Reshaping a nanobody against a ketosteroid isomerase homolog

A histidine on a helix marked the site on this target, a ketosteroid isomerase homolog from Actinomycetes. Near it lay an acidic loop, hydrophobic strand residues and a loop carrying a second histidine. All structures and binding effects described here were predicted by computer, not measured in a laboratory.

Target sequence: MTSDEQAVRATITGWVQAMKALDFTAGRQYWDSDFDGLVYQPEEHVLPITDWDALLRYWESDTGHVESMLEWDEIATDVAVLGDAAFGFSRLRTRIKLHGADPTFDGEVRCSFVLRRTPAGWRLVHHHESRLVGVDEALESLAG

Starting nanobody: EVQLVESGGGLVQAGGSLRLSCVASGITLDDDQLAWYRQPPGNERDWVATIWGLIALYADSVKGRFTVSRDNAKNTLYLQMNSLEPEDTATYYCWDFDNKIWGQGTLVTVSS

In silico complex, binder last:
């Protein structure tokens, strides 16, 4: 593993751990707030967040919706460096306790990351979450 | 004035279906975390279902029979209740976690 691959992996892990802790003061340091092409797609949103101030408000609102992230843990993370860009793909095991609901929200989430090299190090510019759902299961929900 | 108003309650035989509506005014429901609760006669208010964006969670007692959904164009939260049982008899309330407001409730009575 190259030093760039190690740095990219460390950035992704740092962000994942900050999200698990609901610590967005620490978490935002992994992101490039100056990047003009931001995309952040939470699994629960229909459309992505593409504005930095909107993303800060979204993270703040998460602390009001999520009681705790009991699990938000990397099962596997693959990284690749392509010049001054890098991308990552993570499978995360999740167990999320929402305020007011009795059961936890459990399962696997797939995450894509894009990073760019900056003078301060590697920084995230893109994140997409999608929950693992089988095609047959989804089709049955439509028949419902 | 911010309000949530439930409707669609009534008397139904066991095995029947009802659809409850919760219409918001003075706010938009858009991305809010929303829930249905119910209060059986003489008992405390119990959680029924939560919807947060595309995520829906259900109490074990209603899973597979009830479906929560929303229509943001109509600013309305729904609860579809199928295969109703006498134990489902309660006043049903909607709750908005973001705005911290309750509706006034709609009574559902399921006869055996």

Numbering runs sequentially along each chain, without an antibody scheme. At the start, the binder's Q33, W52 and D98 met that helix histidine, the target's H65. The binder's CDR2 loop, including L54, I55 and L57, spanned the target's E44, L98 and F105. The binder's framework residues Y37 and W47, with F97 in CDR3, covered the target loop from H99 to P103. Each new design was built from the best so far, called the working design, and compared with it.

The first design changed G to K at position 53, L to Y at position 54 and F to H at position 97. Predicted affinity rose. K53 formed salt bridges with the target's E44 and D62, where glycine had only grazed E44. Y54 traded leucine's backbone hydrogen bond with the target's E44 for a hydrogen bond to E43, and reached F105. H97 stayed against the target's H99 but left G100. No single replacement could be credited, and all three entered the working design.

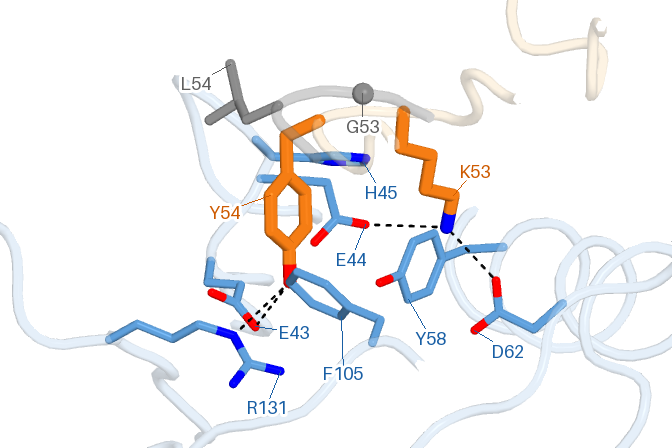
L to Y at position 54 and G to K at position 53 near the target's E43, E44 and D62, with old side chains gray, new ones orange and target residues blue. Here and below, any dashes link polar atoms that lie close in one sampled model; the text goes by what most predictions agree on, which may be fewer bonds.

Next came T to Y at position 50, in CDR2. Computed binding went down sharply. Threonine had lightly brushed the target's L98 and A101, whereas tyrosine gave no reliable pose. There was probably too little room for a ring, and T50 stayed.

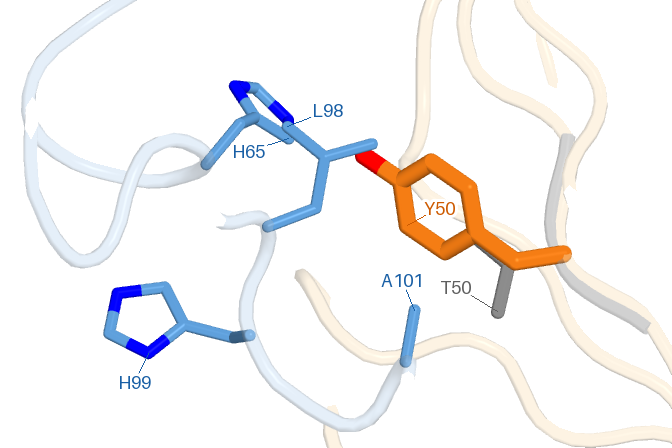
T to Y at position 50, laid onto the earlier pose beside the target's L98 and A101.

Another design combined D to N at position 32, T to V at position 50 and D to Y at position 98. The modelled interaction got much weaker. N32 gained only a faint contact with the target's H65, and V50 sat much as threonine had. Y98 rested against H65 without aspartate's hydrogen bond. That loss was a plausible cause, though not an isolated one, and the set was dropped.

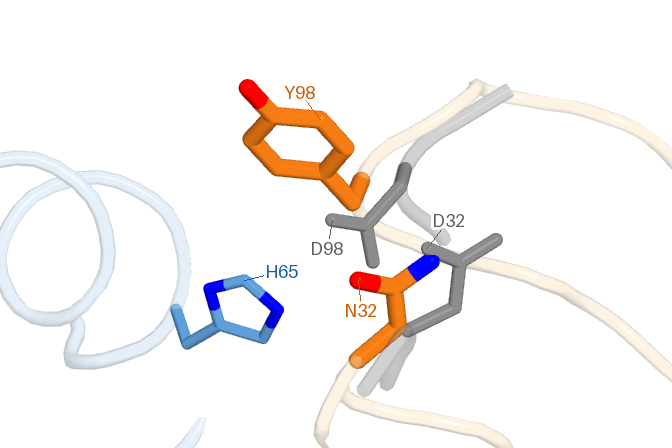
D to Y at position 98 and D to N at position 32, with the target's H65.

Replacing Q with L at position 33, Y with L at position 54 and N with V at position 99 was predicted to be harmless but no help. L33 settled against the target's H65 and H99, which glutamine had only skimmed. L54 gave up the target's E43 and F105 for H45 and V46, while binder position 99 remained out of steady contact. The binder gained hydrogen bonds to the target's G100 backbone but lost its salt bridge to D62. Gains and losses may have cancelled, and the working design stood.

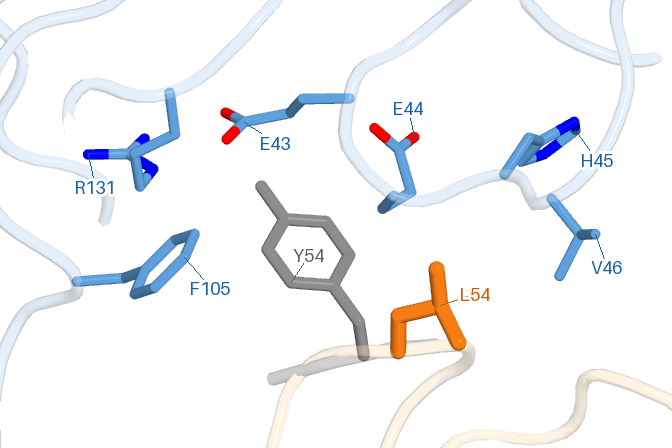
Y to L at position 54 among the target's E43, E44, H45 and V46.

With D to S at position 98, predicted affinity fell. Serine still hydrogen-bonded to the target's H65, so the contacts did not explain the decline. Aspartate's negative charge may have made it a better partner for histidine, and it was kept.

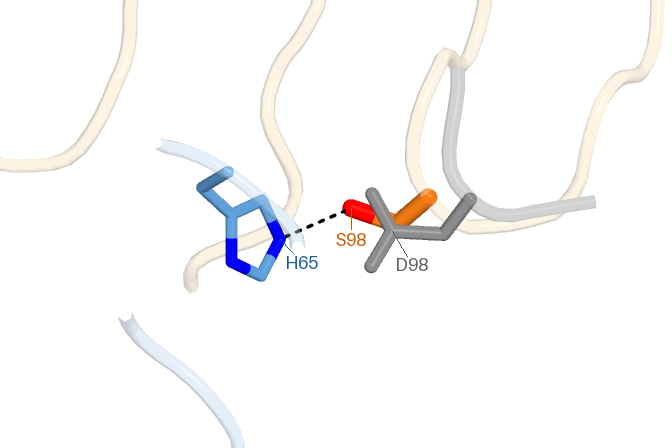
D to S at position 98 beside the target's H65.

H to E at position 97 was predicted to be very harmful. The binder's histidine had lain against the target's H99, which glutamate hardly reached. A flat ring probably suited this spot better than a flexible acid, so H97 remained.

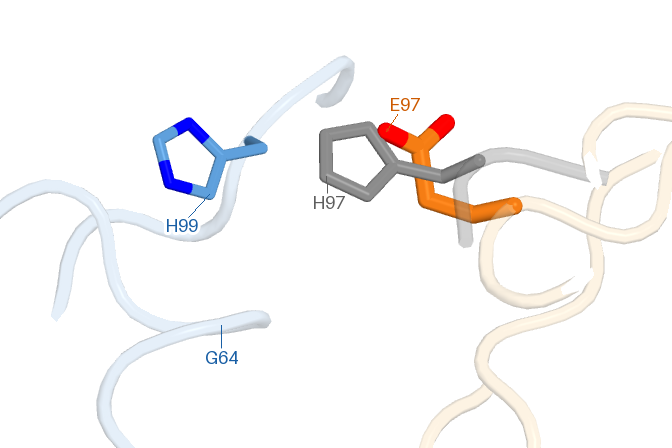
H to E at position 97 near the target's G64 and H99.

When L became F at position 57, computed binding dropped steeply. Leucine had nestled among the target's L98, A101, P103 and F105, and the variant could not be placed with confidence. Phenylalanine is also hydrophobic, which pointed to size or shape as the problem. Leucine was retained.

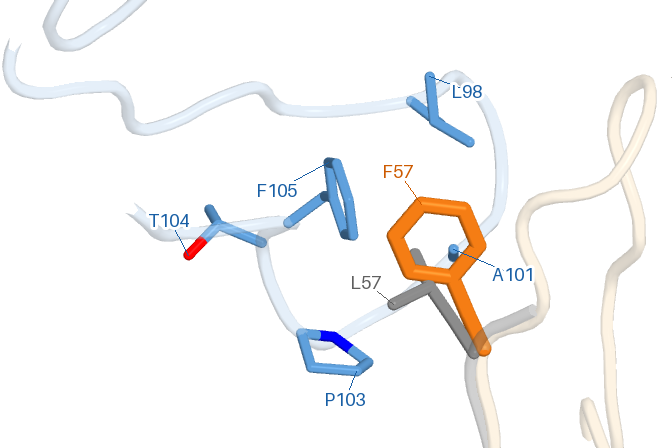
L to F at position 57, laid onto the earlier pose among the target's L98, A101, P103 and F105.

The following design changed I to L at position 55. Predicted affinity fell a long way. Isoleucine had pressed against the target's L98 and F105, but its isomer yielded no dependable pose. Isoleucine branches closer to the backbone, which may have mattered for the fit or for the shape of CDR2. I55 stayed.

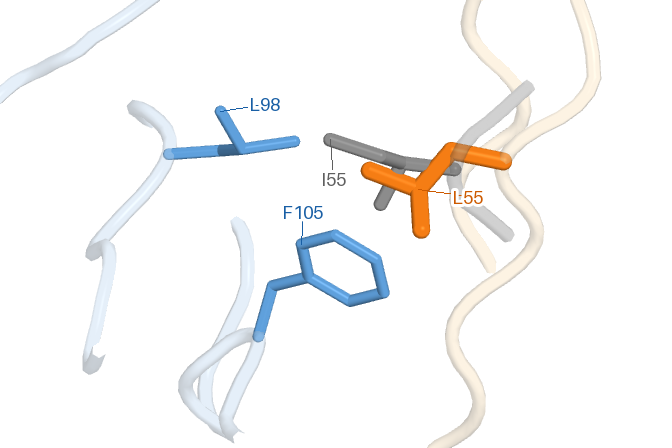
I to L at position 55 beside the target's L98 and F105.

Y to Q at position 54 made the modelled interaction weaker. Tyrosine had hydrogen-bonded to the target's E43 and leaned on E44 and F105, whereas glutamine kept only a glancing contact with E44. Losing the broad, largely nonpolar surface was a likely cost, and the replacement was discarded.

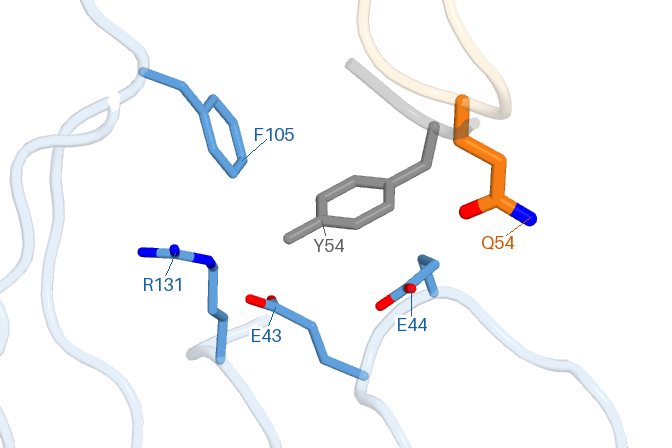
Y to Q at position 54 near the target's E43, E44 and F105.

Y to F at position 54, L to Y at position 57 and H to K at position 97 were tried together. Computed binding went far down. With no trustworthy pose, their earlier contacts around the target's E43, F105 and H99 could not be followed. A ring at binder position 57 had already fared badly alone, making it a suspect, but the blame could not be apportioned. None was kept.

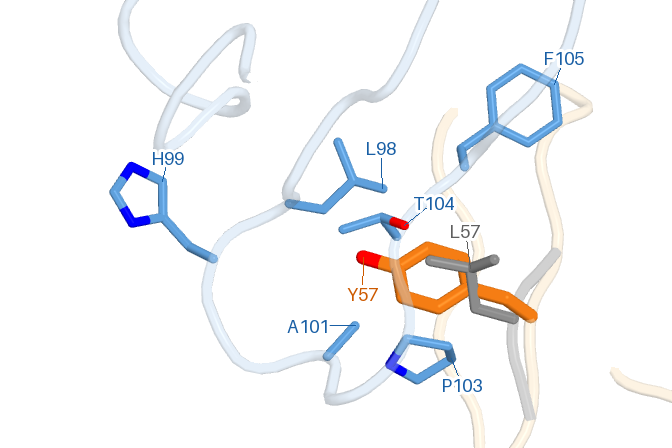
L to Y at position 57, laid onto the earlier pose near the target's L98, P103 and F105.

After D to Q at position 98, predicted affinity fell markedly. Glutamine kept the hydrogen bond to the target's H65 and even added packing, so contacts again offered no explanation. Like serine and tyrosine, it lacked the negative charge, which seemed to matter beyond the bond itself. D98 remained.

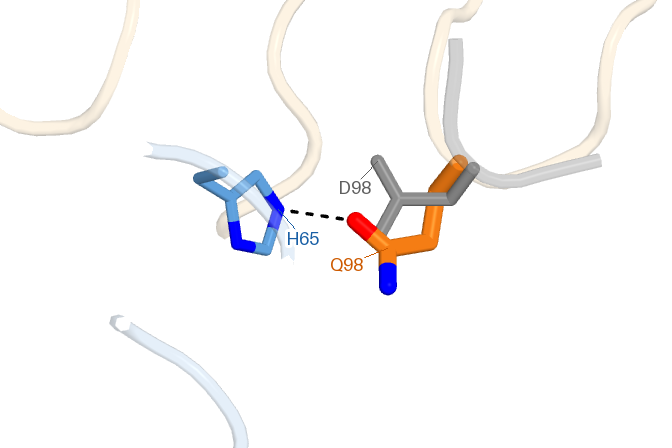
D to Q at position 98 beside the target's H65.

I to Y at position 55 left the modelled interaction far weaker. Isoleucine's fit against the target's L98 and F105 gave way to an uncertain pose. Together with the leucine result, this suggested a need for a particular shape that extra bulk could not supply. Isoleucine stayed in place.

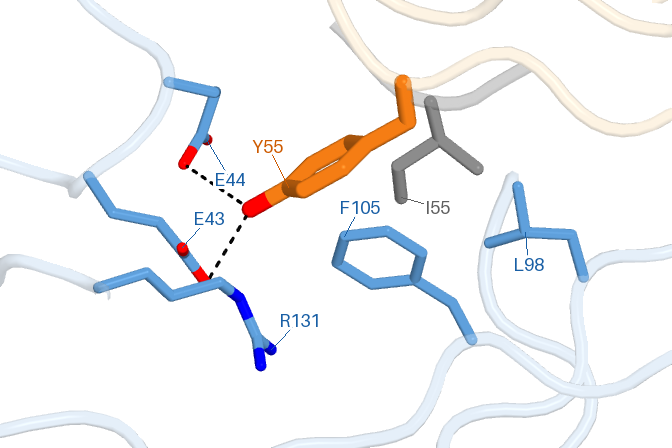
I to Y at position 55 near the target's E44, L98 and F105.

Q to L at position 33, in CDR1, was then tried alone and was predicted to be helpful. Glutamine had brushed the target's H65, L98 and H99, while leucine sat firmly against H65. A nonpolar side chain can cover a histidine ring without burying an unpaired polar group, which may explain the gain. L33 joined the working design.

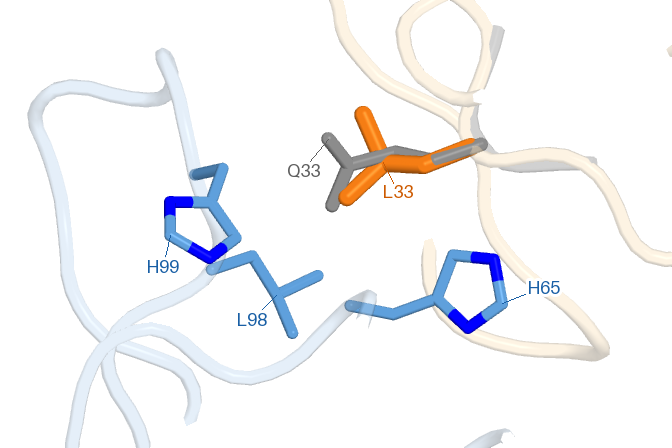
Q to L at position 33 among the target's H65, L98 and H99.

A further design made D to T at position 31, L to Q at position 33 and Y to K at position 54. Predicted affinity dropped heavily. T31 lost aspartate's light touch on the target's H65, while Q33 still met H65 and hydrogen-bonded to the H99 backbone. K54 bonded to the target's E43 backbone but lost F105 and formed no salt bridge. Undoing L33 and removing the tyrosine probably both contributed, and the set was rejected.

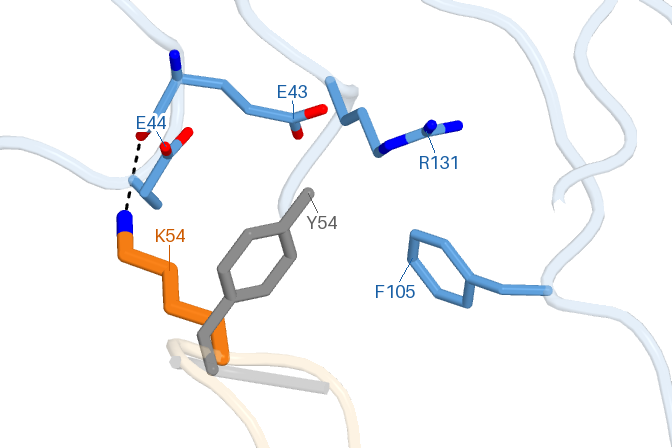
Y to K at position 54 near the target's E43, E44 and F105.

With K to G at position 53, computed binding went up. The salt bridges to the target's E44 and D62 vanished, but the binder's W52 gained the target's E44, I96 and F105 while releasing V66. The binder's Y54 left the target's E43, lying against V46 and forming a backbone hydrogen bond with E44. Exposed salt bridges often contribute little, and glycine's flexibility may have let CDR2 seat better. G53 was carried forward.

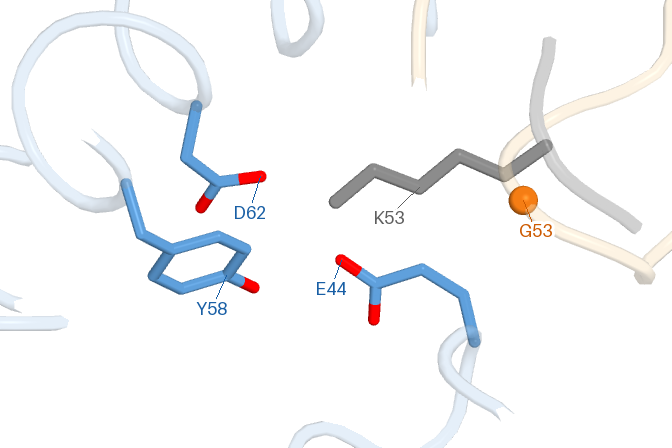
K to G at position 53 near the target's E44 and D62.

Y to P at position 54, L to F at position 57 and D to N at position 98 together were predicted to be severely harmful. No credible pose remained to show the former contacts with the target's E44, F105 and H65. Proline cannot donate a backbone hydrogen bond, phenylalanine repeated an unfavorable replacement, and asparagine removed the charge. Any of these might have contributed, and none was adopted.

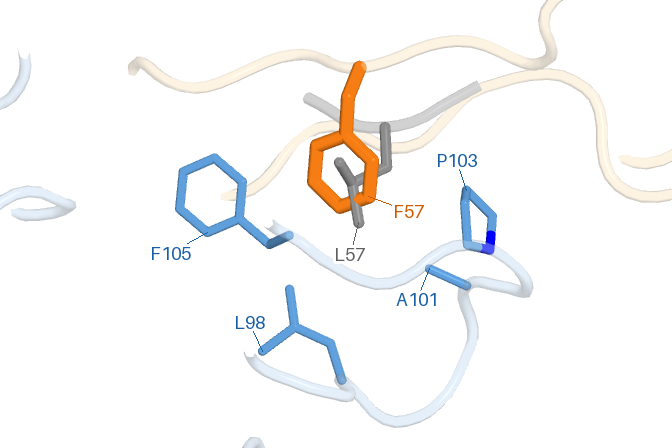
L to F at position 57 among the target's L98, A101, P103 and F105.

The best design overall was the one that restored G53. It differed from the start by Q to L at position 33, L to Y at position 54 and F to H at position 97, and its predicted affinity was far higher. In its confidently modelled interface, the binder's H97 also hydrogen-bonded to the target's G64 backbone.

Final nanobody: EVQLVESGGGLVQAGGSLRLSCVASGITLDDDLLAWYRQPPGNERDWVATIWGYIALYADSVKGRFTVSRDNAKNTLYLQMNSLEPEDTATYYCWDHDNKIWGQGTLVTVSS

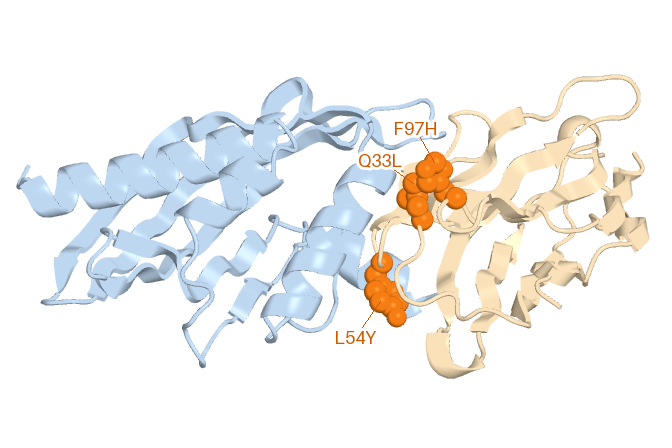
The whole final complex, with the target pale blue, the binder pale orange and side chains that differ from the start as orange spheres.

The predictions favored a binder that surrounded the target's H65 with a nonpolar L33, an aromatic W52 and an acidic D98. In CDR2, they favored glycine at 53, tyrosine at 54 along the target's E44 and V46, and the exact shapes of I55 and L57 against the target's F105. The binder's H97 supplied a ring for the target's H99, and its W47 covered the target's A101 to P103. The predictions argued against rings at binder positions 50, 55 and 57, neutral replacements at 98, glutamate at 97, glutamine at 54 and lysine at 53, despite its salt bridges.